Our target was a histidine phosphatase family protein from a Rhodospirillaceae bacterium: MYLLRHGQSEFNVIYGETRRDPGIRDPKLTQLGKTQAEDAGDFLKSFTATKIVSSPYWRALETATIIAAKLKLSIEVTPLTGERAVFECDVGSPASQLREEFPHIDFRSLKSESWWPDREEDLESLDRRCQRFRQDCENSRYEGAIFVTHWGFIRGLTNIRAQNCGILEFDPASNHPGGGTVVSNCDPC

We started from this 93-residue minibinder: SFFAERNRPQVITEEGLEKAAEFFAELRANGEEDDVNEFEAADELRRLTGTSSPNWNGDLREQLLALRASGSATAAHEQLLADLERLFDDWPG

Predicted complex (target, then binder):
């Protein structure tokens, strides 16, 4: 199975320059972020991928949509692989809005309209989500799946610092944290 | 949202700056700079500088840059700025 960090978002640009939360809720991909997702989709054509599983954050859904179009795969959604909630960018979009804006994606896995954390998530909570993810992946239903997720989730799960649209191969049976191998970095050239 | 109130800038004391610099100096002395978890480092640096805000890095960075601009930055302030930039270069979203 594979882990992929979403493409560059509006938050990443401003935070990278200032180290301050710009107050943008559920930020969208930049043009560079869309290009990164297209390049990742092209790279993944050489693999036997079975489906895409995205976090419900807009930046992940956009990345997943671009890759799904290139690979002709379905998109599933899970909130389990969302980013560690630290900033305003980790406030999601309501499930009703996501259904309207992504009409070809099934959002029934979202338990409520406000599916994202209601406060800053501590490291213990992130670690519990990462361990739950390993448990959920210990069966064959995710063999060949591409999980579109976030820097913090990948960091907590594998100890690897993923680039935007960086791709890891992941063994869920490995010791926690660990089991990731970088197979593609985001290299603009 | 619960994050909006927390975006207000916080002023960090010289003691807080010294503790942050000591944090990085200890990592170097122990050979741990490449192995430190950014989340654990952020939580510890917030505690050492007395900041509750997720903007602790931006507040610290702005204060260090202001010291540089005024000609008041020491070598320790410059090293701290470089350490923050290096460790949190890929911090996230």
């Amino acid at each position: 199975m594979y882990l992929l960090r979403h493409g560059q978002s509006e938050f990443n640009v401003i935070y990278g320059e200032t180290r301050r939360d710009p107050g943008i809720r559920d930020p969208k991909l930049t043009q560079l972020g869309k290009t990164q997702a297209e390049d990742a989709g092209d790279f993944l054509k050489s693999f036997t991928a079975t489906k895409i599983v995205s976090s419900p954050y807009w930046r992940a859904l956009e990345t997943a949509t671009i890759i799904a179009a290139k690979l002709k795969l379905s998109i599933e959604v899970t909130p389990l692989t969302g980013e560690r909630a630290v900033f305003e960018c980790d406030v999601g979009s309501p499930a009703s809005q996501l259904r309207e804006e992504f009409p070809h994606i099934d959002f029934r896995s979202l338990k409520s309209e406000s599916w994202w954390p209601d406060r800053e998530e501590d490291l213990e909570s992130l670690d519990r989500r990462c361990q739950r993810f390993r448990q959920d992946c210990e069966n064959s239903r995710y063999e060949g799946a591409i999980f579109v997720t976030h820097w913090g989730f990948i960091r907590g799960l594998t100890n690897i610092r993923a680039q935007n649209c960086g791709i890891l191969e992941f063994d869920p049976a490995s010791n926690h944290p660990g089991g990731g191998t970088v197979v593609s970095n985001c290299d603009p050239c | 949202s619960f994050f909006a109130e927390r975006n207000r800038p916080q002023v960090i004391t010289e003691e807080g700056l010294e503790k942050a610099a000591e944090f990085f100096a200890e990592l170097r002395a122990n050979g741990e700079e490449d192995d430190v978890n950014e989340f654990e480092a952020a939580d510890e640096l917030r505690r050492l500088t007395g900041t509750s805000s997720p903007n602790w890095n931006g507040d610290l960075r702005e204060q260090l840059l202001a010291l540089r601009a005024s000609g008041s930055a020491t070598a320790a302030h410059e090293q701290l700025l470089a350490d923050l930039e290096r460790l949190f270069d890929d911090w996230p979203g």

The site was rich in charged side chains, including target Arg19, Arg20, Arg84, Glu120, Arg155 and Arg161. Among them lay nonpolar surfaces, one around target Val86, Phe87 and Val91, where binder Phe3 rested, and another around target Leu123, Leu126 and Trp151, which held binder Phe39. The binder's C-terminal tail reached toward target His6 and Asn12.

Every structure and outcome here came from computational prediction and assessment of the interface, with nothing measured. Each step made substitutions in the running best, the leading binder at that point.

## Step 1: Positions 2 and 62

Leucine in place of both Phe2 and Glu62 was predicted to be neutral. In the first helix, Leu2 lay against target Asp118 and Arg119 just as the phenylalanine had, suggesting that this contact did not need a ring. Position 62, in the fourth helix, only grazed target Arg20 with either side chain. The starting design remained the running best.

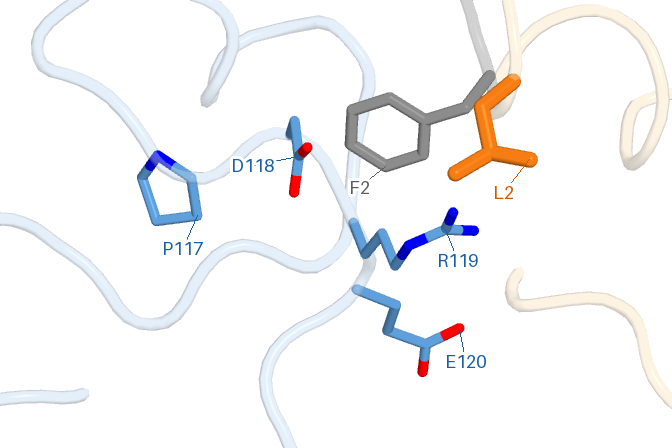
Leucine in place of binder Phe2 is shown with target Pro117 through Glu120, with the old side chain gray, the new one orange and the target blue. Throughout, dashed lines are the polar contacts of just the one model drawn; only those that persist from model to model count as bonds in the text.

## Step 2: Positions 38 and 39

Proline in place of Glu38, with histidine in place of Phe39, was predicted to be deleterious, and the pair was dropped. Both sat in the third helix. Pro38 still touched target Trp151 and Arg155, but the glutamate's salt bridges to target Arg155 and Arg161 were gone. The more polar His39 gained a hydrogen bond to target Arg84 while losing contact with target Leu126 and Arg155. Either substitution could have carried the cost.

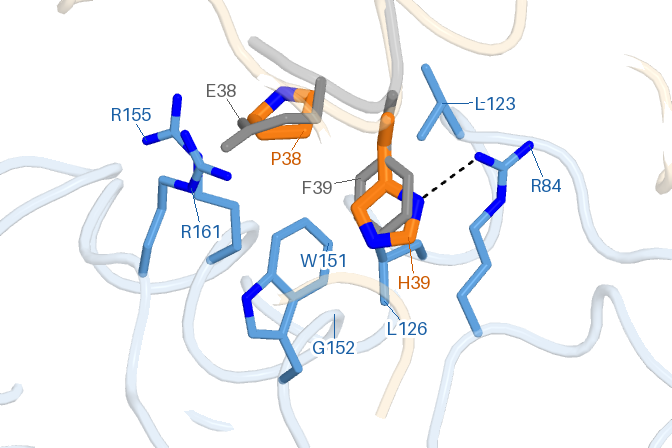
Proline and histidine in place of binder Glu38 and Phe39 appear with target Arg84, Leu123, Leu126, Trp151, Arg155 and Arg161.

## Step 3: Positions 2 and 43

Next came tyrosine in place of Phe2 and glutamate in place of Asp43, a pair predicted to be beneficial. The ring at position 2 shifted its contacts from target Asp118 and Arg119 to Arg119 and Glu120. In the third helix, Glu43 kept the salt bridge to target Arg84 and also reached target Leu123, plausibly through its extra methylene. Neither substitution was tested alone, and both entered the running best.

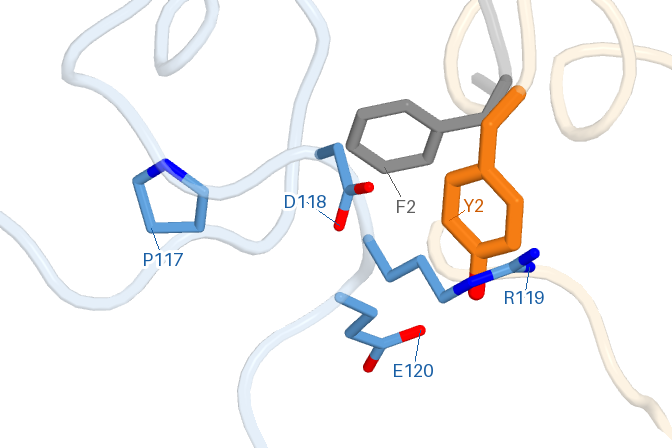
Tyrosine in place of binder Phe2 is shown with target Pro117 through Glu120.

## Step 4: Position 38

Glutamine in place of Glu38 was predicted to be deleterious. The amide preserved the packing against target Trp151 and Arg161, but offered a hydrogen bond to target Arg155 where there had been salt bridges to both arginines. Because the two side chains are so similar in shape, the comparison pointed to the negative charge as the useful feature. Glu38 stayed.

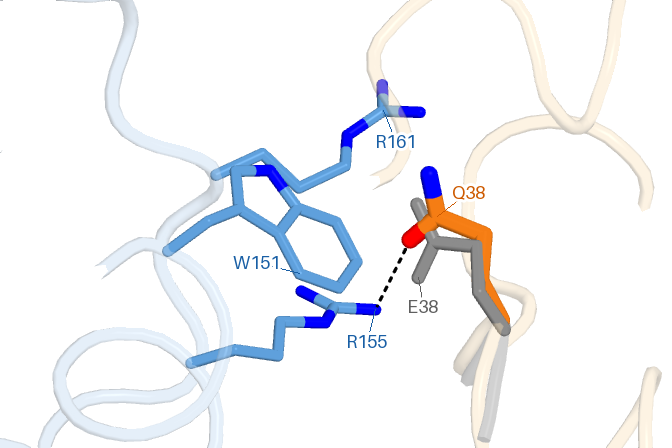
Glutamine in place of binder Glu38 appears with target Trp151, Arg155 and Arg161.

## Step 5: Position 38 again

Proline in place of Glu38, now on its own, was predicted to be deleterious and was set aside. It rested against target Trp151 and Arg155 without a charge to offer, and proline can also strain a helix. As with glutamine, binder Asp89 lost its salt bridge to target Arg19, so some of the cost may have arisen elsewhere.

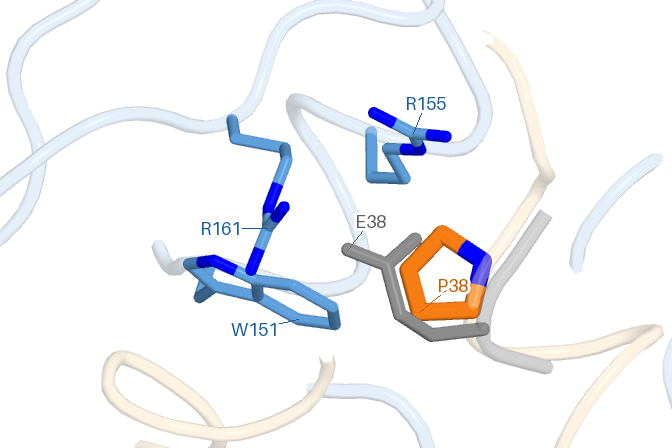
Proline in place of binder Glu38 is shown with target Trp151, Arg155 and Arg161.

## Step 6: Position 7

For lysine in place of Asn7, the predicted effect was neutral. This loop residue gave up a hydrogen bond to the backbone of target Asp21, leaning against that residue instead and forming a salt bridge with target Glu88. The gain and loss may have balanced, and the running best kept Asn7.

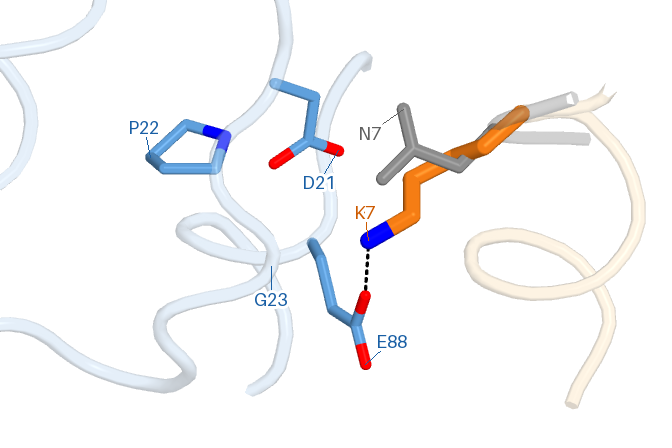
Lysine in place of binder Asn7 appears with target Asp21, Pro22, Gly23 and Glu88.

## Step 7: Positions 38 and 75

Prolines in place of Glu38 and Ala75 were predicted to be deleterious, and neither was kept. Position 75, in the fifth helix, had no lasting contact with the target in either form. Position 38 again lost its salt bridges, and binder Phe88 and Asp89 lost their bonds to target Arg19. Given step 5, Pro38 was probably enough to explain the result.

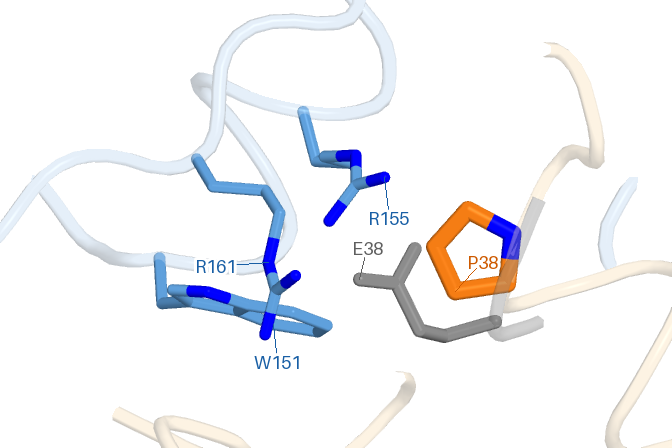
Proline in place of binder Glu38 is drawn beside target Trp151, Arg155 and Arg161.

## Step 8: Positions 61 and 89

Proline in place of Arg61 and glutamate in place of Asp89 were together predicted to be deleterious. Both original residues had engaged target Arg19, Arg61 by packing from the fourth helix and Asp89 by a salt bridge from the fifth. Pro61 lost that contact, and Glu89, despite keeping the charge, merely brushed the arginine. A looser hold on target Arg19 or a disturbed helix could explain this, and the pair was discarded.

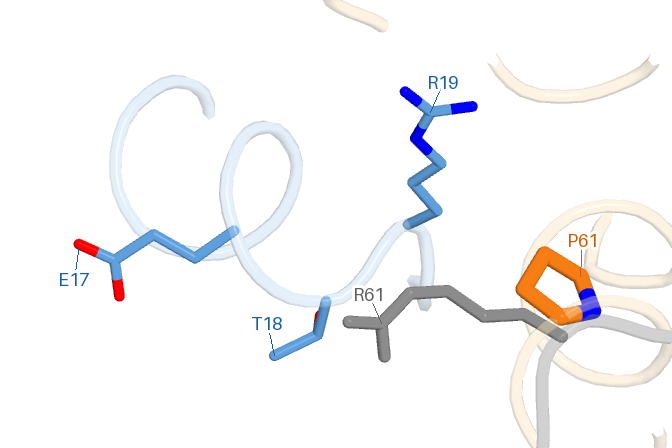
Proline in place of binder Arg61 appears with target Glu17, Thr18 and Arg19.

## Step 9: Position 8

Alanine in place of Arg8 was predicted to be neutral and was not carried forward. The arginine, in a loop, had only skimmed target Arg20, and alanine made no consistent contact. The long side chain apparently contributed little.

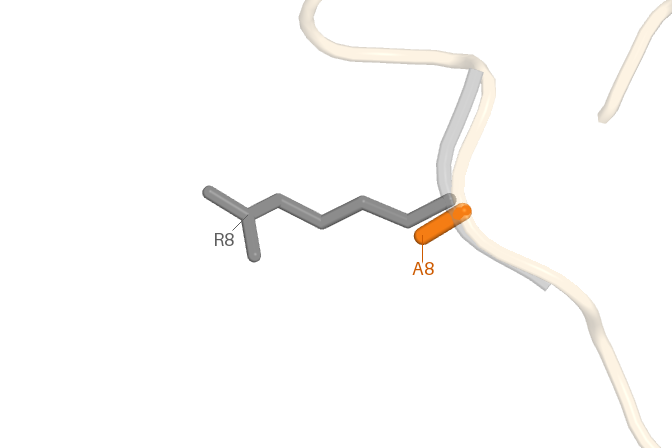
Alanine in place of binder Arg8 is shown with no target residue near enough to draw.

## Step 10: Positions 6 and 55

This step put aspartate in place of Arg6 and lysine in place of Asn55, and was predicted to be deleterious. From the first helix, Arg6 had formed a salt bridge with target Glu120, which another acid could not supply. From a loop, Asn55 had lain against target Arg20 and hydrogen-bonded to the backbone of target Asp21. Neither replacement held on to the target, so either loss may have mattered. Both originals stayed.

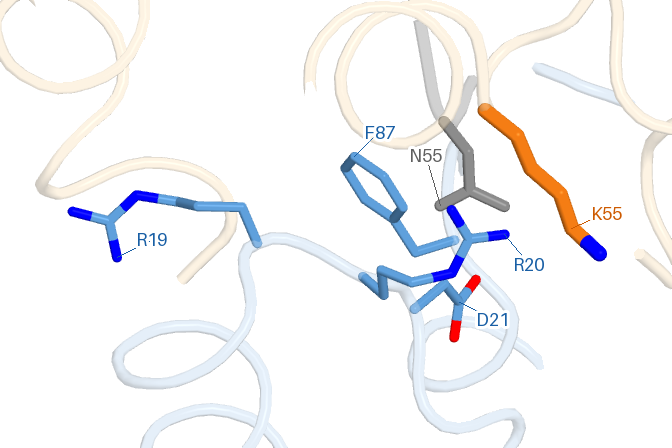
Lysine in place of binder Asn55 appears with target Arg19, Arg20, Asp21 and Phe87.

## Step 11: Positions 92 and 93

At the tail, serine in place of Pro92 and histidine in place of Gly93 were predicted to be beneficial. The old residues had offered backbone hydrogen bonds to target Asn12 and His6, respectively. Ser92, more flexible and carrying a hydroxyl, bonded to target Arg5 and Asn12.

His93 settled among target Phe11, Glu83, Val86, Phe87 and Cys89 and hydrogen-bonded to target Asp90, while its backbone engaged target Arg5, His6 and Asn12. Both substitutions joined the running best, though this step alone could not divide the credit.

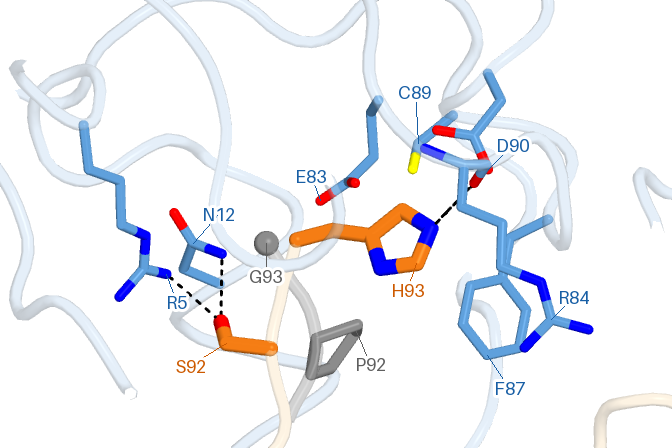
Serine and histidine in place of binder Pro92 and Gly93 are shown with target Arg5, Asn12, Glu83, Phe87 and Asp90.

## Step 12: Positions 4 and 92

Arginine in place of Ala4, with proline in place of Ser92, was predicted to be deleterious. Position 4, in the first helix, scarcely reached target Glu88 either way. Pro92 touched target Trp151 but gave up the hydrogen bonds to target Arg5 and Asn12, making it the likelier cause. The running best was unchanged.

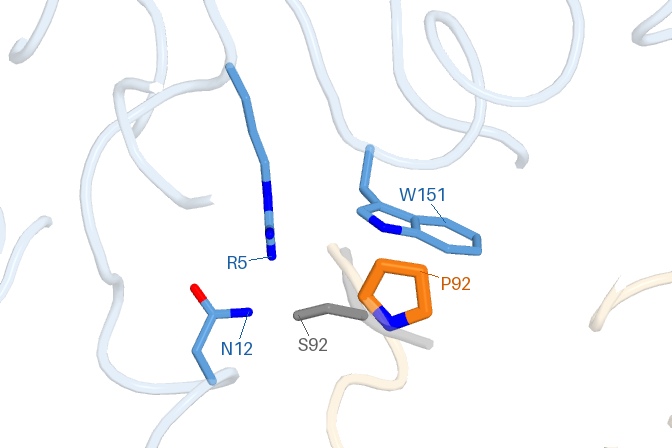
Proline in place of binder Ser92 appears with target Arg5, Asn12 and Trp151.

## Step 13: Position 93

Glycine in place of His93 was predicted to be neutral. The histidine's packing and its bond to target Asp90 disappeared, leaving a backbone hydrogen bond to target Asn12, so the contacts did not explain the outcome. This variant differed from the design before step 11 only by Ser92, which suggested that serine had supplied most of that gain. His93 remained in the running best.

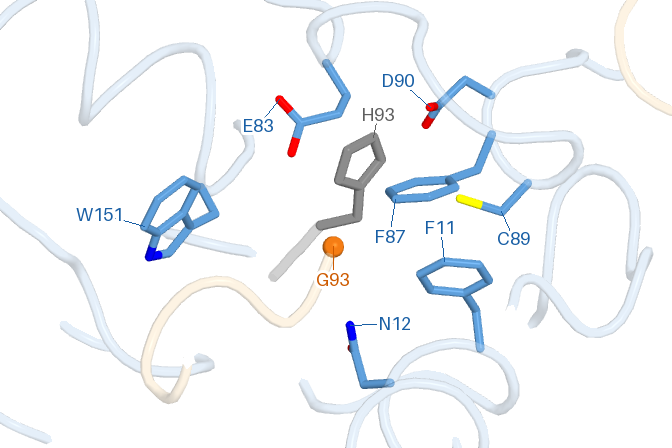
Glycine in place of binder His93 is shown with target Phe11, Asn12, Glu83, Phe87 and Asp90.

## Step 14: Position 58

With tryptophan in place of Gly58, the predicted effect was deleterious. In the fourth helix, the glycine's backbone had hydrogen-bonded to the backbone of target Arg19. Tryptophan traded that bond for packing against target Thr18 and Arg20, and binder Glu62 lost its salt bridge to the latter. The bulky ring probably hindered a close approach, and glycine was retained.

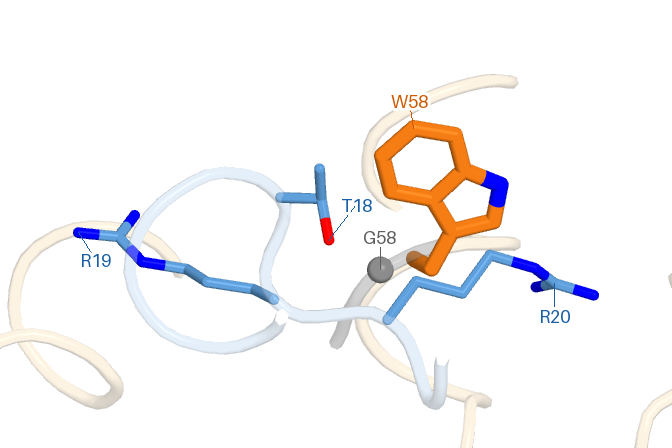
Tryptophan in place of binder Gly58 appears with target Thr18, Arg19 and Arg20.

## Step 15: Positions 7 and 93

Serines in place of Asn7 and His93 were predicted to be neutral, and neither was adopted. Ser7 lost the hydrogen bond to target Asp21. Ser93 shed most of the histidine's packing, but kept its hydrogen-bond partners and added target Arg59. As in steps 6 and 13, both positions appeared tolerant.

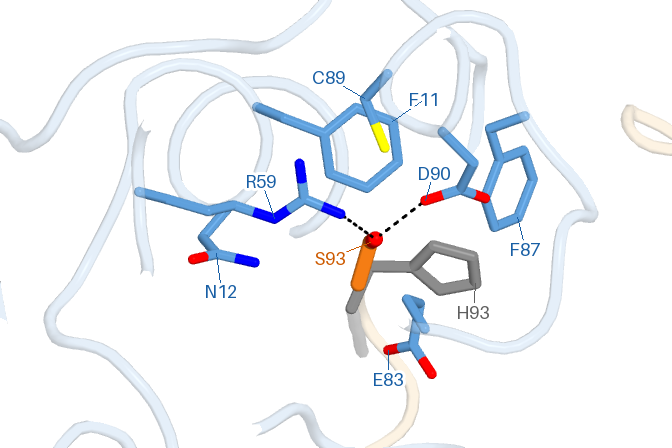
Serine in place of binder His93 is shown with target Phe11, Asn12, Arg59 and Asp90.

## Step 16: Positions 57 and 92

Tyrosine in place of Asn57 and proline in place of Ser92 made a pair predicted to be deleterious. In the fourth helix, position 57 lay against target Arg19 with either residue. Pro92 exchanged the serine's hydrogen bonds for packing against target Arg5 and Trp151, and binder Arg6 lost its salt bridge to target Glu120. Losing the serine again seemed the likeliest cause, and the pair was left behind.

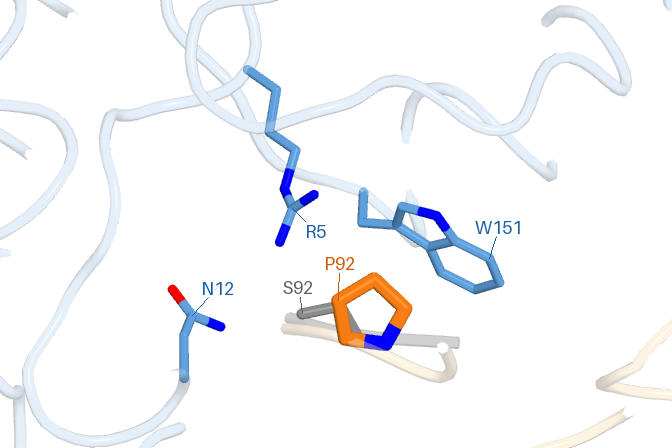
Proline in place of binder Ser92 is drawn beside target Arg5, Asn12 and Trp151.

## Step 17: Position 36

Alanine in place of Val36 was predicted to be beneficial and was carried forward. In the preceding design, this loop valine had only glancing contact with target Arg155 and Arg161, whereas the alanine's backbone hydrogen-bonded to Arg161. A smaller side chain may have let the loop settle closer, although valine had made that same bond in the starting design.

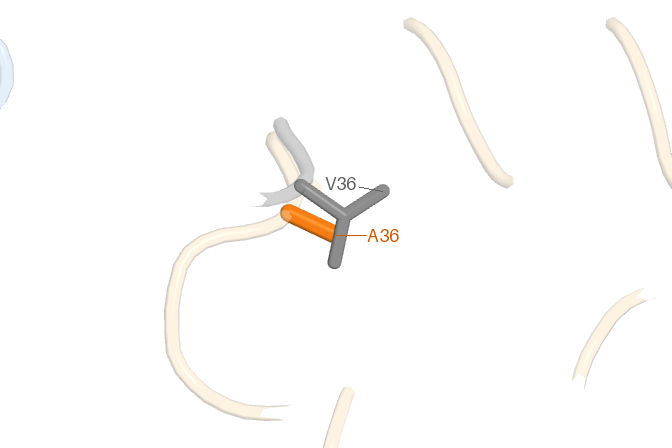
Alanine in place of binder Val36 is shown with no target residue near enough to draw.

## The final design

The best design overall was: SYFAERNRPQVITEEGLEKAAEFFAELRANGEEDDANEFEAAEELRRLTGTSSPNWNGDLREQLLALRASGSATAAHEQLLADLERLFDDWSH

It carried Tyr2, Ala36, Glu43, Ser92 and His93. Together these substitutions were predicted to be strongly beneficial relative to the start, and the interface was modelled with confidence.

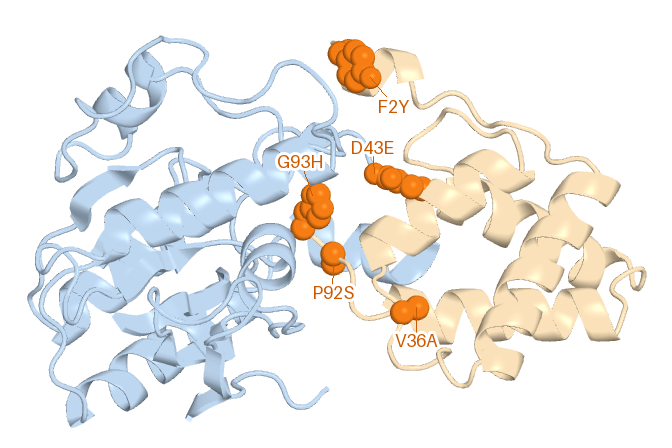
The whole final complex is shown with the target pale blue, the binder pale orange and the side chains that differ from the start as orange spheres.

So what did this target want from a binder? The predictions favored a negative charge at binder position 38, facing target Arg155 and Arg161, and a hydrogen-bonding serine at 92, beside target Arg5 and Asn12. They favored small residues where the binder's backbone made the contact, with alanine at 36 and glycine at 58. Binder Tyr2 and Glu43 were favored as a pair, while positions 7, 8 and 93 tolerated the alternatives tried.

Binder Phe3 and Phe39 covered the nonpolar patches, Arg6 initially paired with target Glu120, and binder Asn55, Arg61 and Asp89 held the target loop from Arg19 to Asp21. The case for keeping these was less direct, since Phe3 was never varied and the others changed only in pairs. The predictions argued against removing the charge at binder position 38 or adding a bulky ring at 58 and, from paired substitutions, against proline at 61 or 92.